# Nanobody design review: biphenyl dioxygenase ferredoxin subunit

The target is the biphenyl dioxygenase ferredoxin subunit from Pseudomonadota.

Target sequence: MADWVDVAPYAEFPPGAVRSVNVEGAQVAVFNLDGTCYAIEDVCTHDGGVLTGGAVEGDEVICPRHGARFCIRTGKVLGPPAYEDVAVFAVRVEGGIVQVRDTRWDERGF

Starting nanobody, numbered sequentially along its chain: EVQLVESGGGLVQPGGSLRLSCAASGFTFSYYFMSWVRQAPGKGLEWVAVIDFVYGRTDYVDSVKGRFTISRDNAKKSLYLQMNSLRAEDTAVYYCARVDGGVTPGPRYPIDVRGQGTLVTVSS

Folding the sequences together gives this model.
């Protein structure tokens, strides 16, 4: 079972904040959307570039390289030139700390 | 031991106001999102409102927006619900609740501890 990884104190992570952290070898973008934190893999599925630094419009992040759009809440791809979803990670605020956990392996089987 | 003790419920006429209070103990109150939930007679538990512990951000179920105001005082370890323009449909037992970390994906404001509740009856 993967452990929770600290992202930031919640007091340092206001609405609109974004952090990219390494979680078990993956870069994970963590967003505060109106007081609720979400985490998606920090990769644009179009070209492998990072999503952090891209514009955020509502609950969508826009890849800064070529404008692919992803839903921050669900990881779902929403606009070209990407056509594949990004991985979603579990996020919590516990004891004042924003934490993320790698949940990709929980149900991934082959 | 975590304890949440609600007070301020009672009988009120439609259009009236009440202010609920909740005294918290046994945990670091200023590190947790807090919520009010309610249970109407014969119904399930309904989330009413939430407030964060730093930025004063709040959210409400649509049926109470503009009428209810959640607030907190971290120094007094207290949570409040100001209820205005009360309607018969607001009749319920109201519970003060601590949010269980707010894990996403999943229920947005999961509750891990609640008090015994305070009854609000809105009736002529």
């Amino acid at each position: 079972m993967a452990d929770w990884v600290d992202v930031a104190p919640y007091a340092e992570f206001p609405p609109g904040a974004v952090r990219s952290v390494n979680v078990e070898g993956a870069q994970v973008a963590v967003f505060n959307l109106d007081g609720t934190c979400y985490a998606i893999e920090d990769v644009c599925t179009h070209d492998g570039g990072v999503l952090t630094g891209g514009a955020v419009e509502g609950d969508e992040v826009i890849c800064p390289r070529h404008g692919a759009r992803f839903c921050i809440r669900t990881g779902k791809v929403l606009g070209p030139p990407a056509y594949e979803d990004v991985a979603v990670f579990a996020v919590r605020v516990e004891g004042g700390i924003v934490q993320v956990r790698d949940t990709r392996w929980d149900e991934r089987g082959f | 031991e975590v304890q949440l003790v609600e007070s301020g419920g009672g009988l009120v006429q439609p259009g009236g106001s009440l202010r609920l209070s909740c005294a918290a103990s046994g945990f670091t109150f200023s590190y947790y999102f807090m919520s009010w939930v309610r249970q109407a007679p014969g119904k399930g538990l309904e989330w009413v409102a939430v407030i964060d512990f730093v930025y004063g951000r709040t959210d409400y179920v649509d049926s109470v927006k503009g009428r209810f105001t959640i607030s907190r005082d971290n120094a007094k370890k207290s949570l409040y619900l100001q209820m205005n323009s009360l309607r018969a449909e607001d009749t319920a037992v109201y519970y003060c609740a601590r949010v269980d970390g707010g894990v996403t994906p999943g229920p947005r404001y999961p509750i891990d501890v609640r008090g015994q509740g305070t009854l609000v009856t809105v009736s002529s």

All structures and binding outcomes here are computed predictions, not measurements.

## 1. Y31E, G101V and T104M

Binder Y31 rests against target G95 and G96, while G101 makes a backbone hydrogen bond with target V93. Binder T104 bonds to the backbone of target C37 and V91 and touches Y38. The triple variant is predicted to lose affinity, so the starting design remains the running best. No reliable pose emerges, and the loss cannot be assigned to any one change.

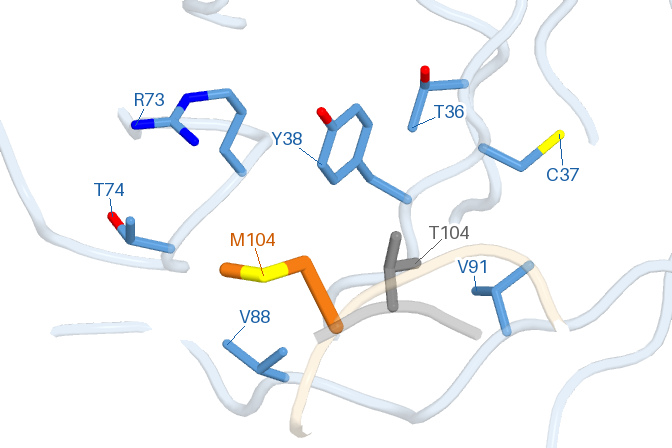
T104M, with the old side chain gray, the new one orange, and target residues including C37, Y38 and V91 blue. Here and below, any dashes link polar atoms that lie close in one sampled model; some don't hold up in repeat predictions, and the text doesn't count them.

## 2. F33H

Binder F33, in CDR1, lies against target Y10. Computed scoring places F33H below the running best. The variant cannot be positioned with confidence, but the smaller, more polar histidine may be a poorer partner for the tyrosine ring.

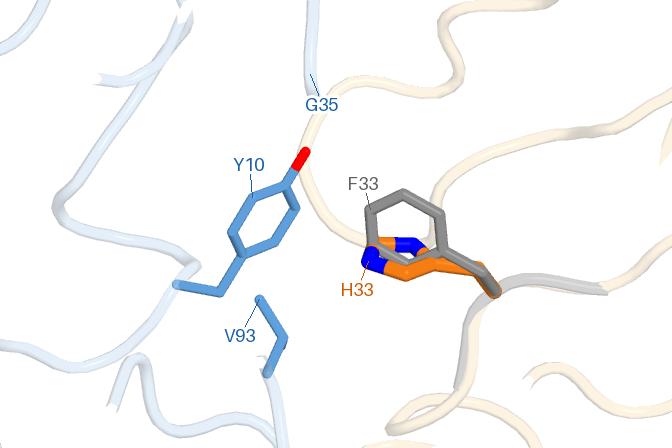
F33H laid onto the earlier pose, near target Y10, G35 and V93.

## 3. F33Y, Y55F and R57K

Binder F33 touches target Y10, and R57 hydrogen-bonds to the backbone of target D34. Binder Y55 bonds to the backbone of target Y10, A11 and F13. The predicted effect of these changes on binding is negative. The model offers no dependable pose. Losing the Y55 hydroxyl is a plausible cost, though this step does not isolate it.

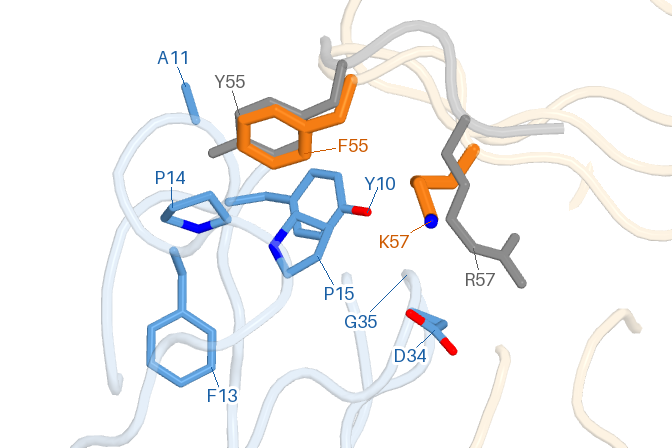
Y55F and R57K, with target Y10, A11, F13 and D34.

## 4. G101Y

Binder G101, in CDR3, pairs its backbone with target strand residue V93. In the model, G101Y likely disfavors complex formation. Its binding geometry is uncertain, but a bulky ring may prevent the close backbone approach that glycine allows.

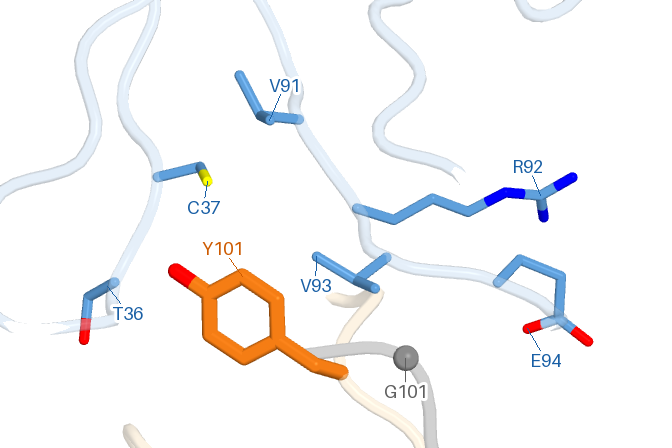
G101Y laid onto the earlier pose, beside target V91, R92 and V93.

## 5. Y55M

Besides making hydrogen bonds, Y55 in CDR2 nestles against target loop residues Y10, A11, F13, P14 and P15. Should Y55M be adopted, the target is expected to be held more weakly. No trustworthy pose results. Methionine has neither ring nor hydroxyl, which suggests that hydrophobicity alone does not satisfy this loop.

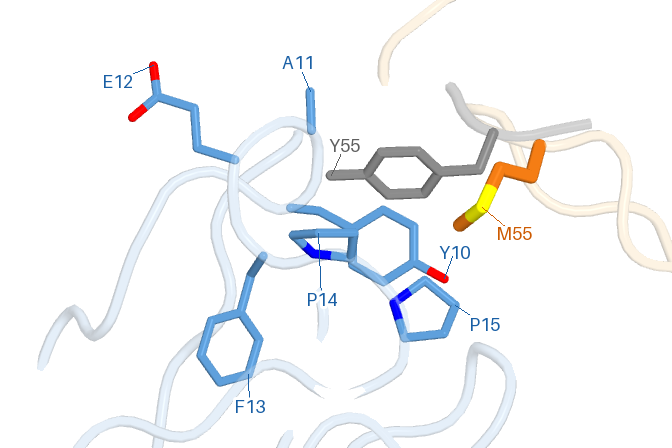
Y55M beside the target loop from Y10 to P15.

## 6. R57K, G102F and G106R

Binder R57 touches target D34 and bonds to its backbone. In CDR3, G102 only grazes target V91 and R92, and G106 has no lasting contact. This variant is predicted to gain affinity and becomes the running best, carrying all three changes forward.

K57 loses the hydrogen bond but touches target D34 and G35, F102 meets target T36, and R106 still has no steady partner. The new ring may help by burying more surface, although its contribution is not tested alone.

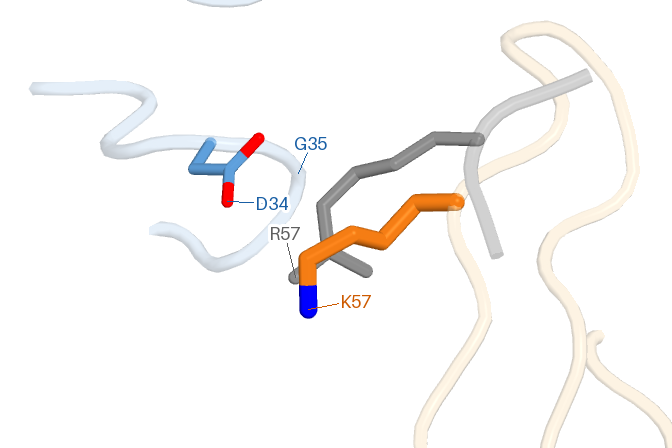
R57K beside target D34 and G35.

## 7. T104G

Binder T104 hydrogen-bonds to the backbone of target strand residues C37 and V91 and leans on Y38. Computed scoring puts T104G below the running best. Glycine keeps only the backbone bond with V91. Binder F102 gains target C37 and binder P107 gains target T36, apparently too little to replace threonine's hydroxyl and packing.

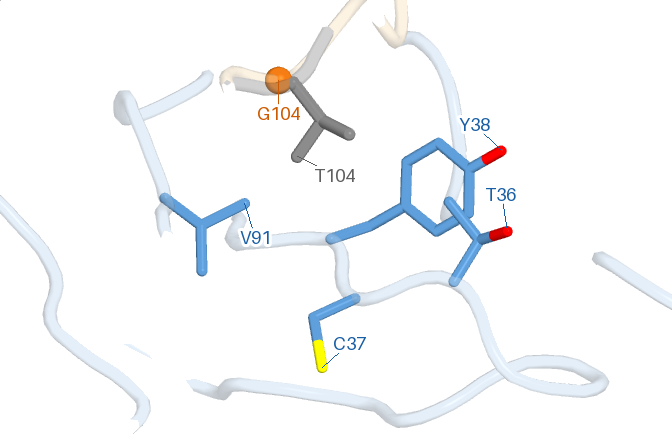
T104G with target T36, C37, Y38 and V91.

## 8. K57T

Binder K57, in CDR2, sits against target loop residues D34 and G35. The predicted effect of K57T on binding is positive, and it joins the running best.

Threonine touches the same residues, so a positive charge seems unnecessary here. Binder F102 gains target Y10, C37 and V93, while F33 and F53 lose target V93 and Y31 loses its backbone bond with target G96. The local contacts do not explain the gain, which may come from better seating of F102.

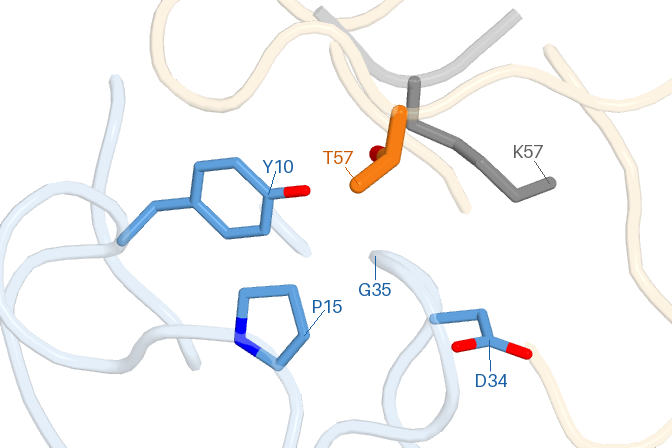
K57T with target Y10, P15, D34 and G35.

## 9. T104G

With T57 in place, binder T104 still engages target C37, Y38 and V91. The model indicates that T104G strongly disfavors complex formation. This time glycine keeps no stable contact, and binder F102 loses target Y10 and its backbone bond with V93, although CDR1 adds contacts. Threonine may therefore anchor the surrounding stretch of CDR3.

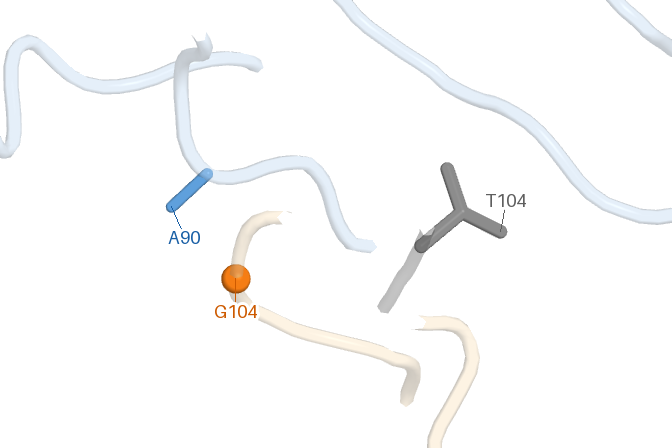
T104G near target A90, with the old binder laid onto the new pose.

## 10. Y55F, G101R and P105R

Binder Y55 grips the target loop from Y10 to P15, G101 now only brushes target V93, and P105 rests on target V88. Should these changes be adopted, the target is expected to be held far more weakly. There is no credible pose to interpret. The missing hydroxyl could contribute, as could either long, charged arginine.

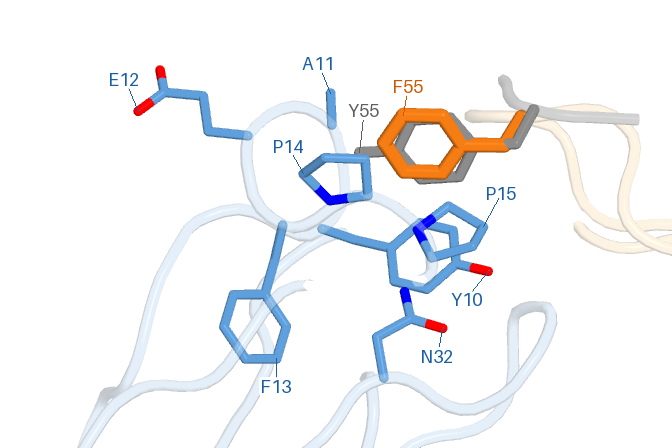
Y55F laid onto the earlier pose, near target Y10, A11 and F13.

## 11. Y55W, T104L and P105F

Binder Y55 and T104 both hydrogen-bond to target backbone, around Y10 and C37 respectively, and P105 contacts target V88. The variant is predicted to lose much of its affinity. Its placement is unresolved. All three side chains grow and two hydroxyls disappear, so crowding and lost hydrogen bonds are both possible causes.

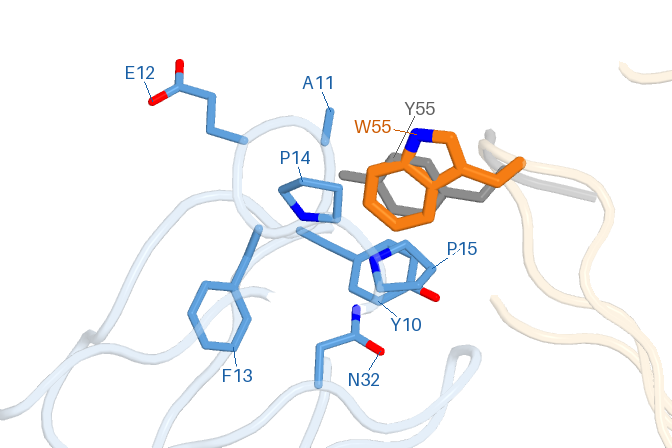
Y55W with target Y10, A11, F13, P14 and P15.

## 12. P105V

Binder P105, in CDR3, lies against target loop residue V88. Computed scoring places P105V far below the running best. Valine meets target F110 instead. Binder T104 loses its bond to target C37, and F102 loses target Y10 and its backbone bond with V93, though F53 gains contacts. Proline's rigid ring probably holds CDR3 in shape.

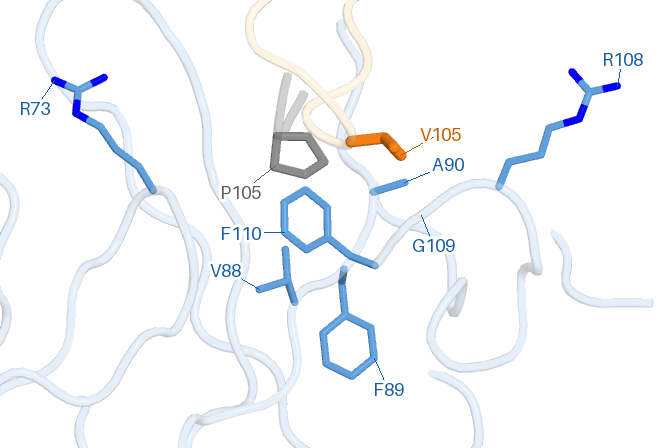
P105V with target V88, F89, A90 and F110.

## 13. P105I

Isoleucine replaces the same binder proline, which touches target V88. The predicted effect on binding is strongly negative. I105 also shifts to target F110, while binder F102 loses target Y10, C37 and its backbone bond with V93. Extra hydrophobic bulk seems no substitute for proline's backbone constraint.

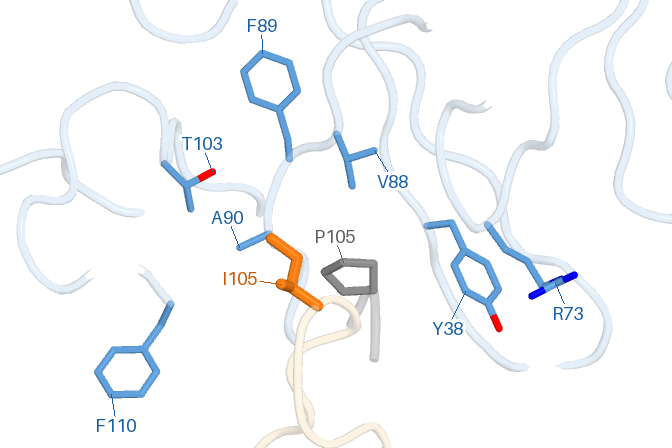
P105I with target Y38, V88 and F110.

## 14. D100I

Binder D100, in CDR3, sits close to target E94, and both are negatively charged. In the model, D100I likely favors complex formation, and it enters the running best.

I100 lies against target R92. Binder Y31 regains its backbone bond with target G96, and Y32 and F33 reach target G95 and V93 respectively. Binder T57 loses target D34, and F102 loses its backbone bond with target V93. Relief of charge repulsion, together with new nonpolar packing, probably accounts for the gain.

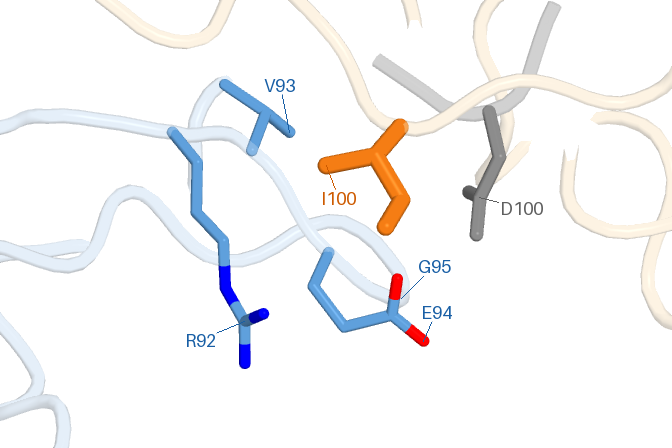
D100I beside target R92, V93, E94 and G95.

## 15. P105I

With I100 in place, binder P105 still contacts target V88. Should P105I be adopted here, the target is expected to be held much more weakly. Isoleucine moves to target R108, and binder Y32, F33 and I100 lose the contacts just gained. The spread of these losses again suggests a structural role for proline.

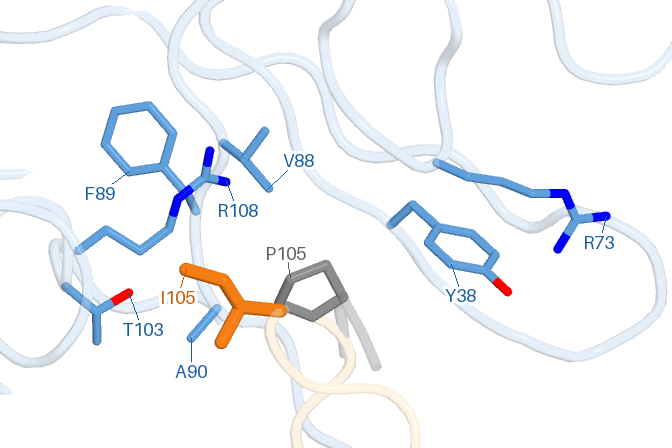
P105I with target Y38, V88 and R108.

## 16. G101D

In the running best, binder G101 makes a backbone hydrogen bond with target V93. The G101D variant is predicted to suffer a large loss of affinity. Aspartate loses that bond and only skims target R92. Binder I100 leaves that arginine, and F102 leaves target Y10 and C37. As with tyrosine, adding a side chain appears to disturb the backbone fit.

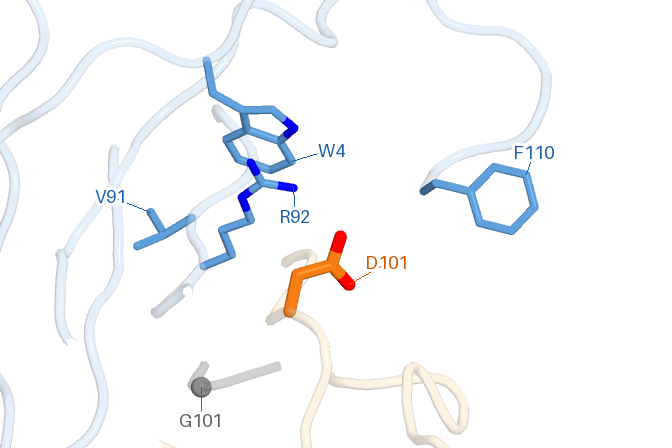
G101D near target W4, V91 and R92, with the old binder laid onto the new pose.

## 17. F33L, G101F and P105I

Binder F33 touches target Y10 and V93, G101 bonds with target V93, and P105 meets target V88. Computed scoring places the combination below the running best.

L33 keeps only V93, F101 lies against target W4 and R92, and I105 has no persistent partner. Binder Y32 gains hydrogen bonds to target E94 and G95, but T104 loses those to target C37 and V91. The new contacts may soften the loss, which is smaller than for P105I alone.

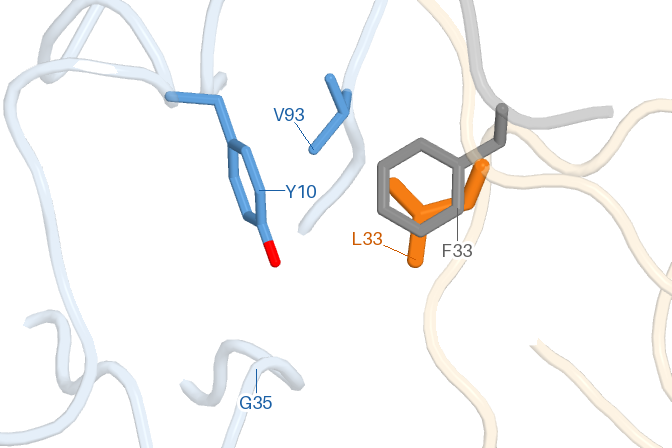
F33L with target Y10, G35 and V93.

## 18. F33S

The ring of binder F33 spans target Y10 and V93. The predicted effect of F33S on binding is strongly negative. No convincing pose is found. Serine is probably too small and polar to cover this hydrophobic patch.

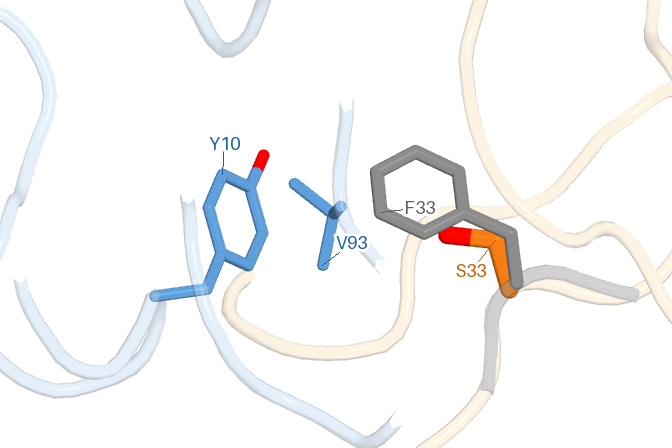
F33S laid onto the earlier pose, beside target Y10 and V93.

## The resulting design and what the target favors

The best design comes from step 14 and carries R57T, D100I, G102F and G106R. Its predicted binding is far better than that of the start, with moderate confidence in the modelled interface.

Final sequence: EVQLVESGGGLVQPGGSLRLSCAASGFTFSYYFMSWVRQAPGKGLEWVAVIDFVYGTTDYVDSVKGRFTISRDNAKKSLYLQMNSLRAEDTAVYYCARVIGFVTPRPRYPIDVRGQGTLVTVSS

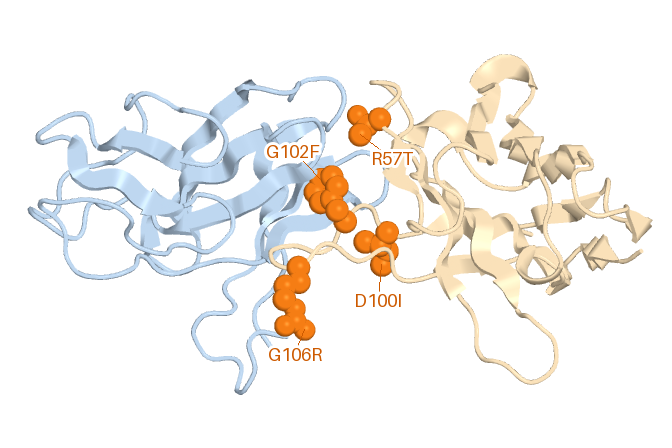
The final complex, with the target pale blue, the binder pale orange, and side chains that differ from the start as orange spheres.

The predictions favor a CDR3 that fits closely against the target's strands. Binder G101 pairs with target V93, T104 offers a hydroxyl to the target backbone, and P105 rests on target V88, probably stiffening the loop. Nonpolar isoleucine is preferred to aspartate at binder position 100, near target R92 and E94. Binder F102 contacts target Y10, T36, C37 and V91 to V93, though neither its benefit nor that of R106 is isolated.

Around target Y10, the predictions favor phenylalanine at binder position 33 and tyrosine at 55, where the ring and hydroxyl both engage the target loop. Threonine is preferred to lysine at binder position 57.

They argue against small or polar replacements for binder F33, an acid at position 100, a side chain at 101, removal of the Y55 or T104 side chain's hydrogen bonds, and exchange of P105 for a bulkier hydrophobic residue.